# Shaping a minibinder for a Ferrimicrobium universal stress protein

The chosen site on this universal stress protein from Ferrimicrobium sp. poses a mixed chemical problem. A strand offers backbone hydrogen bonds amid nonpolar side chains, while the helix beside it combines aromatic and aliphatic surface with both acidic and basic groups. A binder has to cover the greasy parts without stranding the polar ones. All structures and binding effects described here are computed, not measured.

Target sequence: MRQGNKIGDPNMETSSFDKNGVVLVGYDGSEYAQEALDYAAQEAKLRGASVAIAIAWEIGGYDFGVTAGTLKTLSHAAEAILETGAAFMRDKYPDVAFQTHLLEGEPAYALIELAKEADMVVVGARGRGGFSALLLGSVSDQLIHHAEVPVLVVRH

Starting binder, 66 residues: MSEELKKIKEGFEYMKEAHKHAKKYNPDVLIVFKKDGIKVVLDFDLTIEEVEEQFEKFFEKIKKKR

At the outset, the binder's first strand pairs with the target's strand through backbone hydrogen bonds, L30 to target V153 and V32 to target V151. Its first helix lies across target Y39, E43, L46, R47 and P150, and the connecting loop meets target R155. Each step makes two replacements in the parent, the best design up to that point. Replacements are always in the binder, and target residues are labelled as such.

## 1. E17Y and K34V

Against the parent, the E17Y/K34V variant loses on predicted affinity and is set aside. In the parent, helix residue E17 only grazes target E43 and R47, and strand residue K34 lightly meets target I144, H145 and A147. The variant cannot be placed reliably on the target, so no new contacts are available to explain the loss.

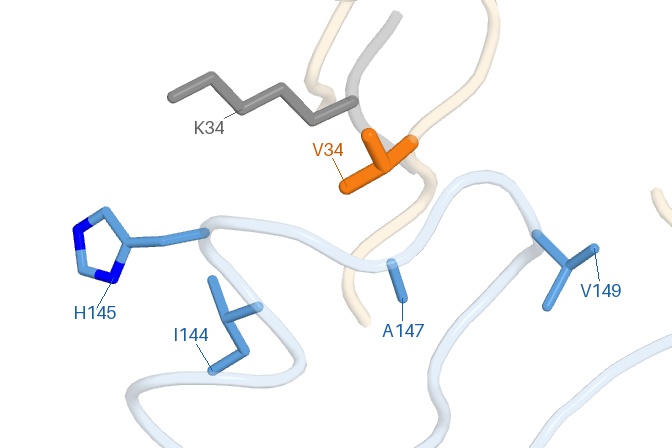
K34V near target I144, H145, A147 and V149, with the old side chain gray, the new one orange and the target's residues blue. Dashes in these pictures mark polar contacts in a single prediction; the text follows the consensus of the predictions, so the two can differ.

## 2. Y14N and Y25L

With Y14N and Y25L, interaction with the target is predicted to be favoured, and this variant becomes the parent. Y14 rests against target R47 and D119, with a backbone hydrogen bond to the arginine. N14 keeps that bond and adds side-chain hydrogen bonds to target R47 and the backbone of target D119. Further along the helix, Y25 merely brushes target Q42 and L46, whereas L25 settles against both and against target Y39.

An amide plausibly suits the polar spot and a leucine the greasier one, though their contributions cannot be separated. The gain comes even as D28 loses its salt bridge to target R155.

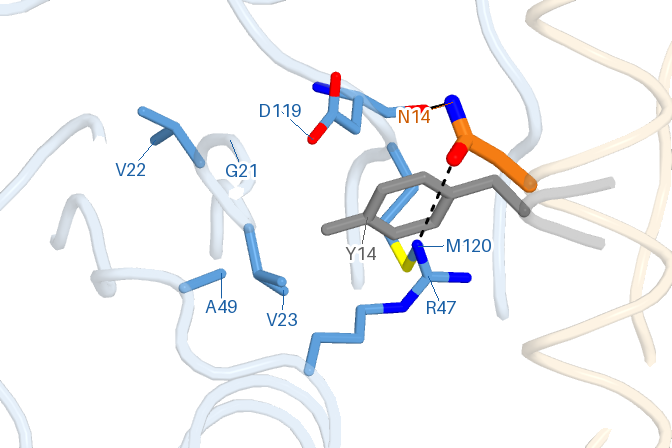
Y14N with target V22, R47, D119 and M120.

## 3. H21N and K39Q

Carrying H21N and K39Q, the binder is greatly improved in predicted binding, and both replacements pass into the parent. Helix residue N21 does what H21 did, hydrogen bonding to target E43 and lying against target E43 and L46. On the second strand, K39 has no lasting contact and Q39 just reaches target F131. L30 also regains contact with target R155. The smaller amide at 21 may fit more comfortably, but these modest changes do not account for so large a gain.

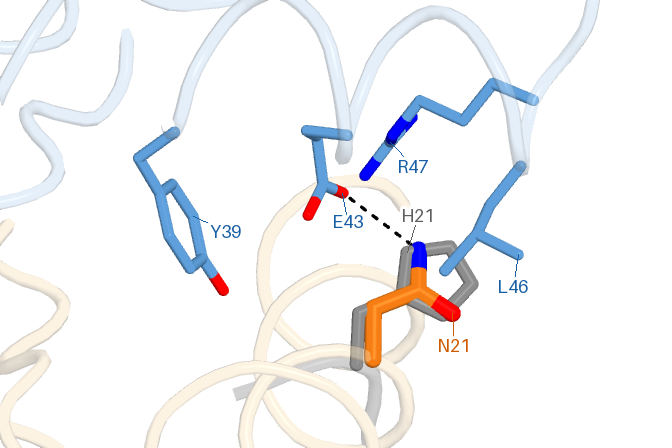
H21N with target Y39, E43, L46 and R47.

## 4. D28N and Q39R

Following D28N and Q39R, the binder is expected to bind much more weakly, so the parent stays. Loop residue N28 retains the backbone pairing with target R155 and leans against it, but lacks a second hydrogen bond that D28 makes. R39 trades a faint contact with target F131 for faint ones with target I144 and H145. No salt bridge is broken at 28, since this parent has none there, and the contacts leave the size of the loss unexplained.

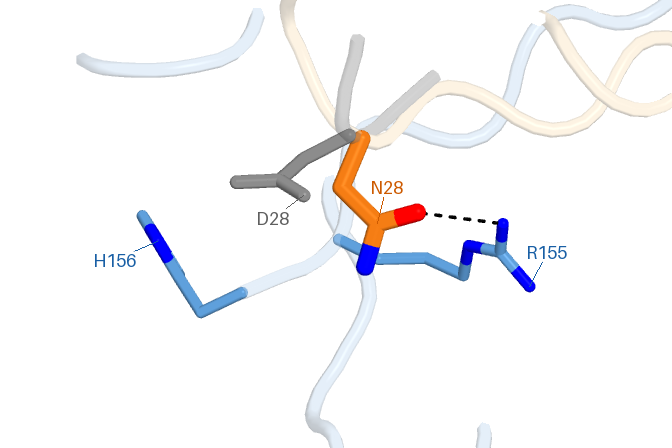
D28N beside target R155 and H156.

## 5. G11V and P27R

The G11V/P27R variant beats the parent on computed affinity and replaces it. In the helix, V11 presses against target P150, which glycine hardly reaches. In the loop, P27 only skims target R155, but R27 forms salt bridges with target E35 and D38, hydrogen bonds to target Q42 and lies against target Y39. Salt bridges also appear from E17 to target R47 and from D28 to target R155. Added nonpolar contact and a cation beside an acidic patch are both plausible benefits, and neither is isolated.

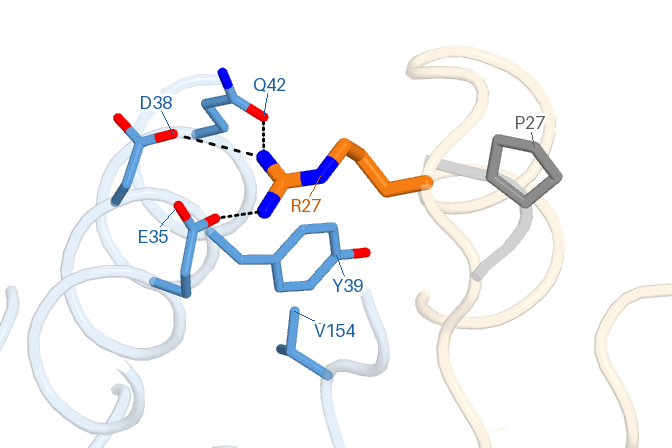
P27R with target E35, D38, Y39 and Q42.

## 6. V11A and E17S

Under V11A and E17S, the modelled interaction is essentially unaffected, and the parent is kept. A11 still contacts target P150, so a methyl group appears sufficient there. S17 exchanges the glutamate's salt bridge to target R47 for a hydrogen bond, while binder D43 gains a salt bridge to target R155.

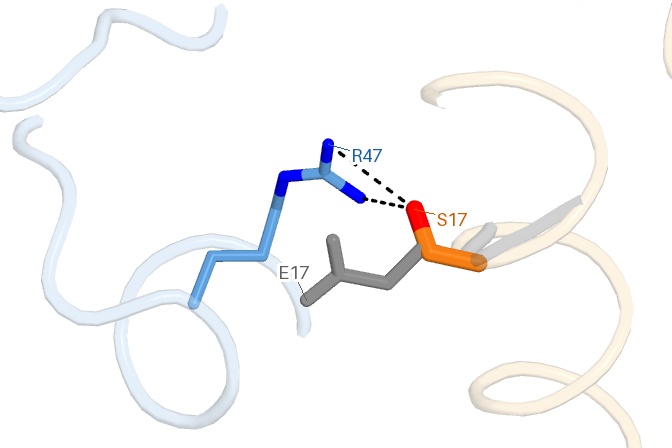
E17S beside target R47.

## 7. N14T and L46D

With N14T and L46D, predicted binding is about unchanged, and neither is adopted. T14 keeps the backbone hydrogen bond to target R47 but loses the side-chain one, and E17 loses its salt bridge to the same arginine. Binder loop position 46 has no persistent contact as either leucine or aspartate. The asparagine's extra bond seems dispensable, although new contacts elsewhere, including V41 with target F131, may compensate.

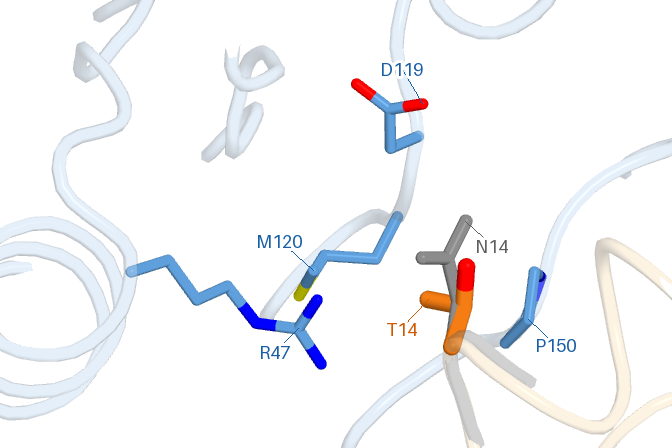
N14T with target R47, D119, M120 and P150.

## 8. L30F and F44Y

After L30F and F44Y, the binder is expected to bind about as strongly as the parent, which is retained. F30 preserves the backbone pairing with target V153 and extends its side-chain contact from target R155 to target G130, F131 and L134. Y44 loses the slight contact that loop residue F44 has with target R155, and R27 loses its bond to target Q42. There is evidently room for a ring at 30, but filling it brings no net gain in this pair.

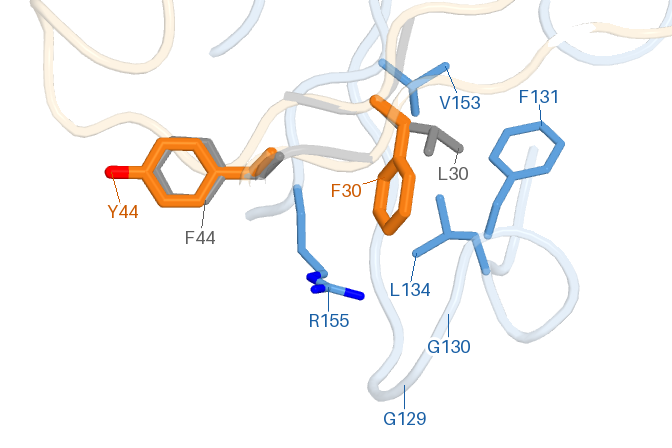
L30F and F44Y with target G130, F131, L134, V153 and R155.

## 9. K24E and K34E

The K24E/K34E variant ties with the parent on predicted affinity and is not carried forward. E24 gives up the lysine's contact with target L46. E34 stays against target H145 and adds a hydrogen bond to it. The two effects could cancel, or both positions may simply tolerate a reversal of charge.

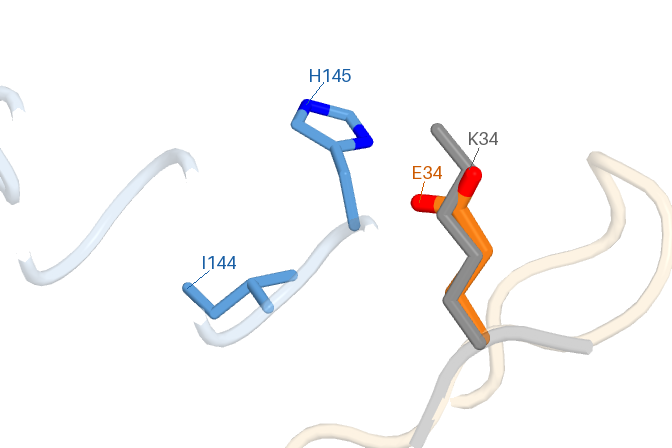
K34E beside target I144 and H145.

## 10. K24L and F44N

Under K24L and F44N, the computed interaction is neither favoured nor disfavoured, leaving the parent in place. L24 meets target L46 as the lysine does, and N44 is as marginal to target R155 as the phenylalanine. Keeping the contact at 24 thus fares much like losing it in step 9, suggesting that it matters little.

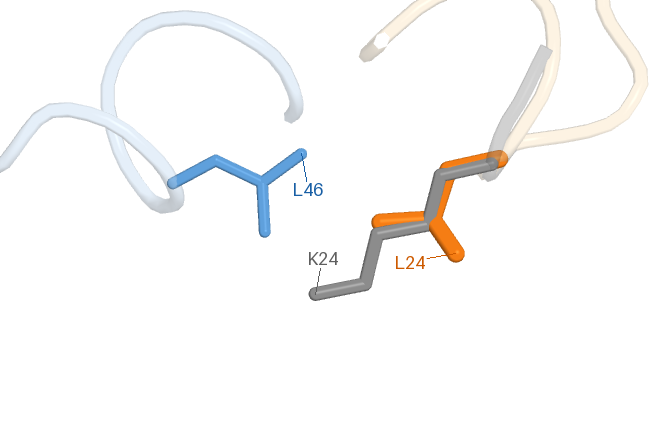
K24L beside target L46.

## 11. K7N and V29I

Carrying K7N and V29I, the binder is effectively unchanged in predicted binding, and the parent stands. Helix position 7 stays clear of the target with either residue. On the strand, V29 contacts target Y39 and L152, and the extra carbon of I29 also reaches target V154. Valine may already cover the useful part of this nonpolar patch.

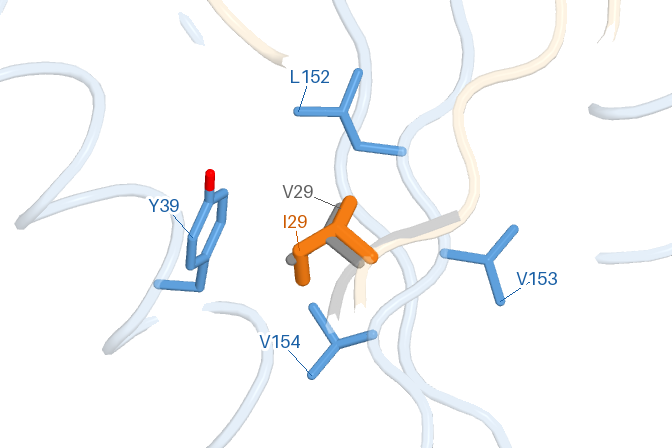
V29I with target Y39, L152, V153 and V154.

## 12. V29I and K34E

Following V29I and K34E together, modelled binding is about as strong as before, so the parent remains. I29 again reaches target V154, and E34 again hydrogen bonds to target H145. Meanwhile A22 loses its backbone hydrogen bond to target Y39, and R27 its salt bridge to target E35. Each replacement has now added a contact in two different pairings without a net benefit.

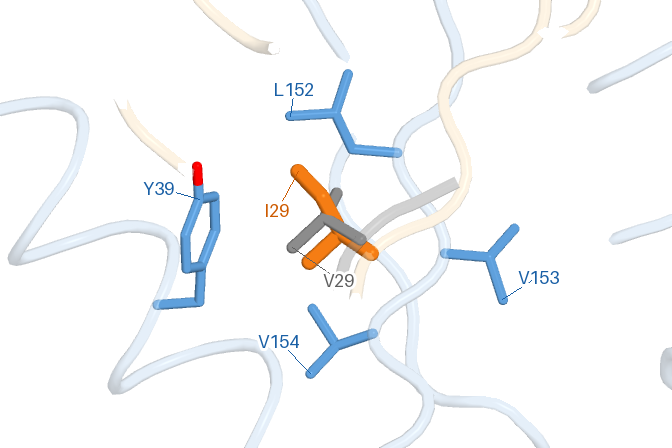
V29I, here in the variant with K34E, with target Y39, L152 and V154.

## 13. A18E and K34P

Relative to the parent, the A18E/K34P variant loses on predicted affinity and is dropped. A18 sits in light contact with target Y39, E43, R47 and L152. E18 gains a salt bridge to target R47, but brings its negative charge close to target E43 and against the nonpolar target M120 and L152. P34 spreads from target H145 to target I144, A147 and V151.

Elsewhere, N14 loses both hydrogen bonds to target R47, and V11 leaves target P150. A likely reading is that the larger, charged residue at 18 unsettles the helix, although proline could also distort the strand.

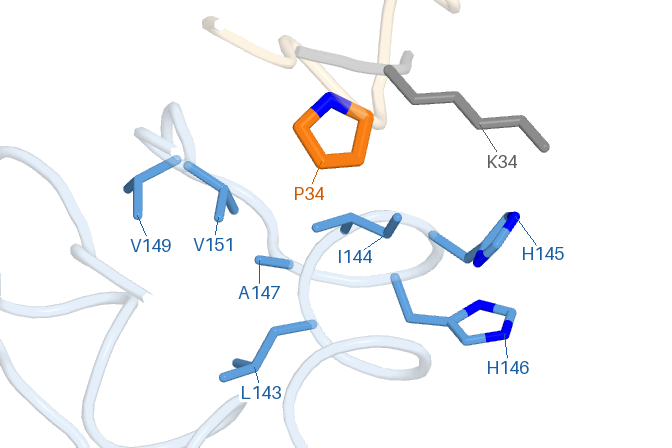
K34P with target I144, H145, A147 and V151.

## 14. L25I and I31T

With L25I and I31T, the predicted interaction is largely unaffected, and the parent is kept. I25 covers the same target Y39, Q42 and L46 as leucine. Strand residue T31 still meets target L152, probably because threonine retains isoleucine's branched shape and a methyl group.

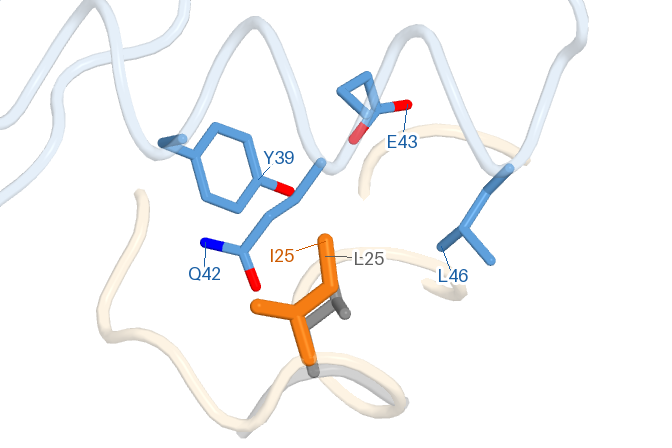
L25I with target Y39, Q42, E43 and L46.

## 15. E17A and K34Y

Bearing E17A and K34Y, the binder is level with the parent in computed binding, and neither is taken up. A17 loses the salt bridge and scarcely reaches target R47, while Y34 lies against target H145 as lysine does. Together with step 6, this suggests that the salt bridge from 17 contributes little.

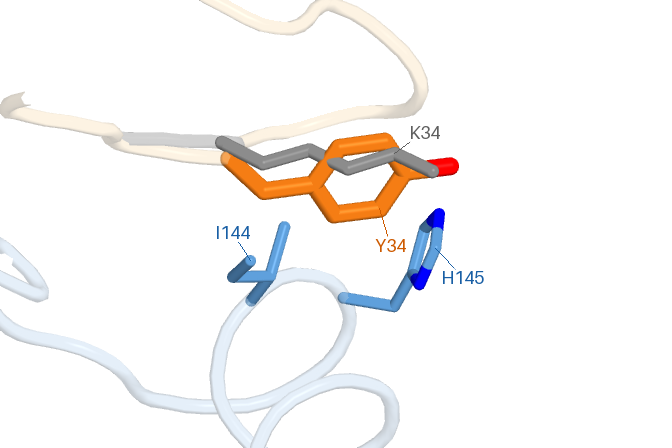
K34Y beside target I144 and H145.

## 16. A18N and D28H

After A18N and D28H, the binder is predicted to bind far more weakly, and the variant is discarded. In the parent, A18 sits close to the target's helix, and D28 holds target R155 through backbone pairing and a salt bridge. The variant yields no trustworthy bound arrangement, so its contacts are unknown. Both positions figure in earlier losses, and either could be responsible.

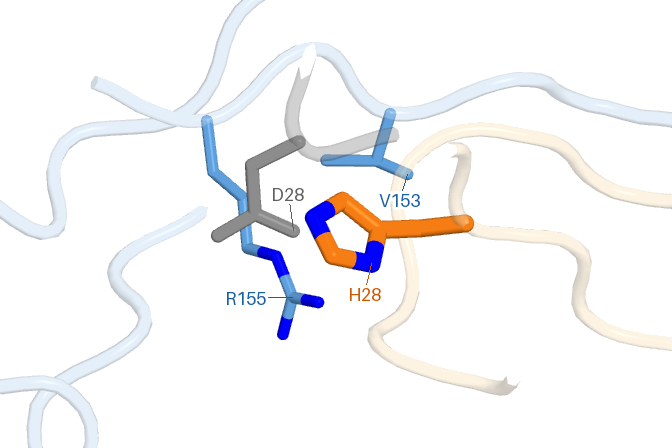
D28H near target V153 and R155, with the variant laid onto the parent's pose.

## 17. N14R and V32I

The N14R/V32I variant matches the parent on expected affinity and does not replace it. R14 keeps the backbone hydrogen bond to target R47, loses the side-chain one, and bonds to the backbone of target D119. I32 maintains the pairing with target V151 and adds contact with target I144. The backbone bonds survive at both positions, which may be why the side chains can vary.

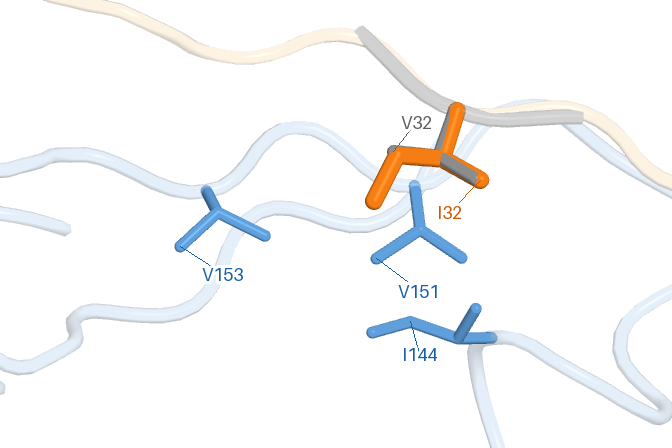
V32I with target I144, V151 and V153.

## 18. V11A and D28R

Under V11A and D28R, the interaction is predicted to be about the same, and the parent stays. A11 again contacts target P150. R28 loses both the backbone pairing and the salt bridge with target R155 and puts a like charge beside it. The contacts do not explain why this is tolerated. The result argues against blaming steps 4 and 16 simply on the loss of negative charge at 28.

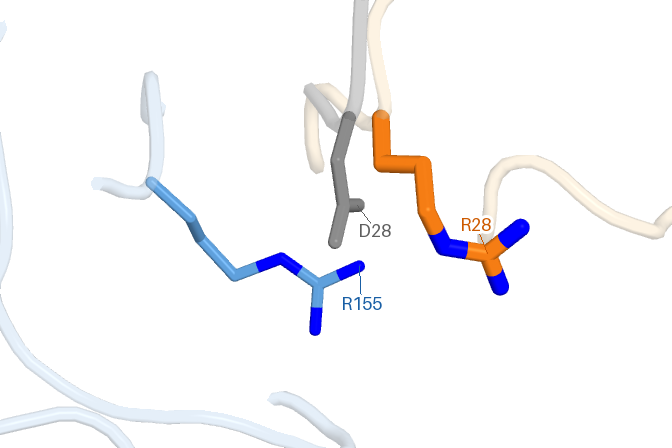
D28R beside target R155.

## 19. R27K and L46D

Carrying R27K and L46D, the binder shows no clear change in modelled binding, and the parent is retained. K27 still lies against target Y39 but lacks the salt bridges to target E35 and D38 and the hydrogen bond to target Q42. Binder D46 again makes no lasting contact. The arginine's polar network therefore looks nonessential, and a long basic side chain beside the tyrosine may be enough.

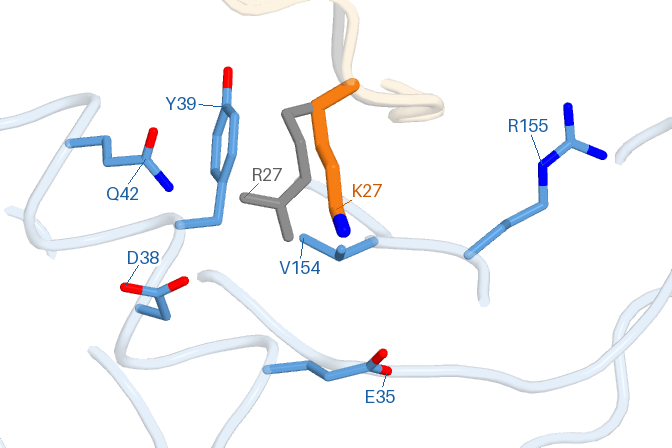
R27K with target E35, D38, Y39 and Q42.

## The resulting design

The best design overall comes from step 5 and carries G11V, Y14N, H21N, Y25L, P27R and K39Q. It is predicted to bind far better than the starting binder, and its interface is modelled with confidence.

Final sequence: MSEELKKIKEVFENMKEAHKNAKKLNRDVLIVFKKDGIQVVLDFDLTIEEVEEQFEKFFEKIKKKR

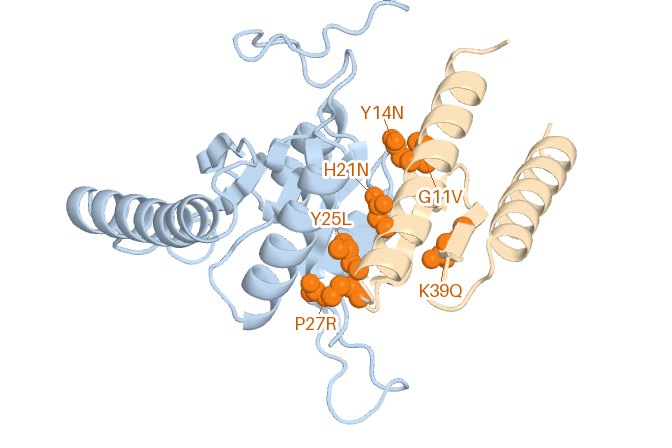
The whole final complex, with the target pale blue, the binder pale orange and the side chains that differ from the start as orange spheres.

## What the target wants

The predictions favour a binder strand paired with target V151 and V153 through positions 32 and 30. Around that pairing, mostly nonpolar side chains at 29, 31 and 33 cover target Y39, V149, P150 and L152, and M15 with valine or alanine at 11 also meets target P150.

Along the helix, they favour asparagine at 21 facing target E43, leucine or isoleucine at 25 against target Y39, Q42 and L46, and a backbone bond from 14 to target R47, which asparagine, threonine and arginine all provide. Arginine or lysine suits loop position 27, and glutamine at 39 accompanies the largest predicted gain. Because the replacements come in pairs, these preferences remain inferences.

The predictions argue for keeping alanine at 18, since both larger polar residues occur in losing variants. Aspartate is the cautious choice at 28, although arginine is tolerated. The pairs to avoid are D28N/Q39R and A18N/D28H above all, then E17Y/K34V and A18E/K34P. Extra contacts at 29, 30, 32 and 34 bring no predicted net gain in the combinations tried.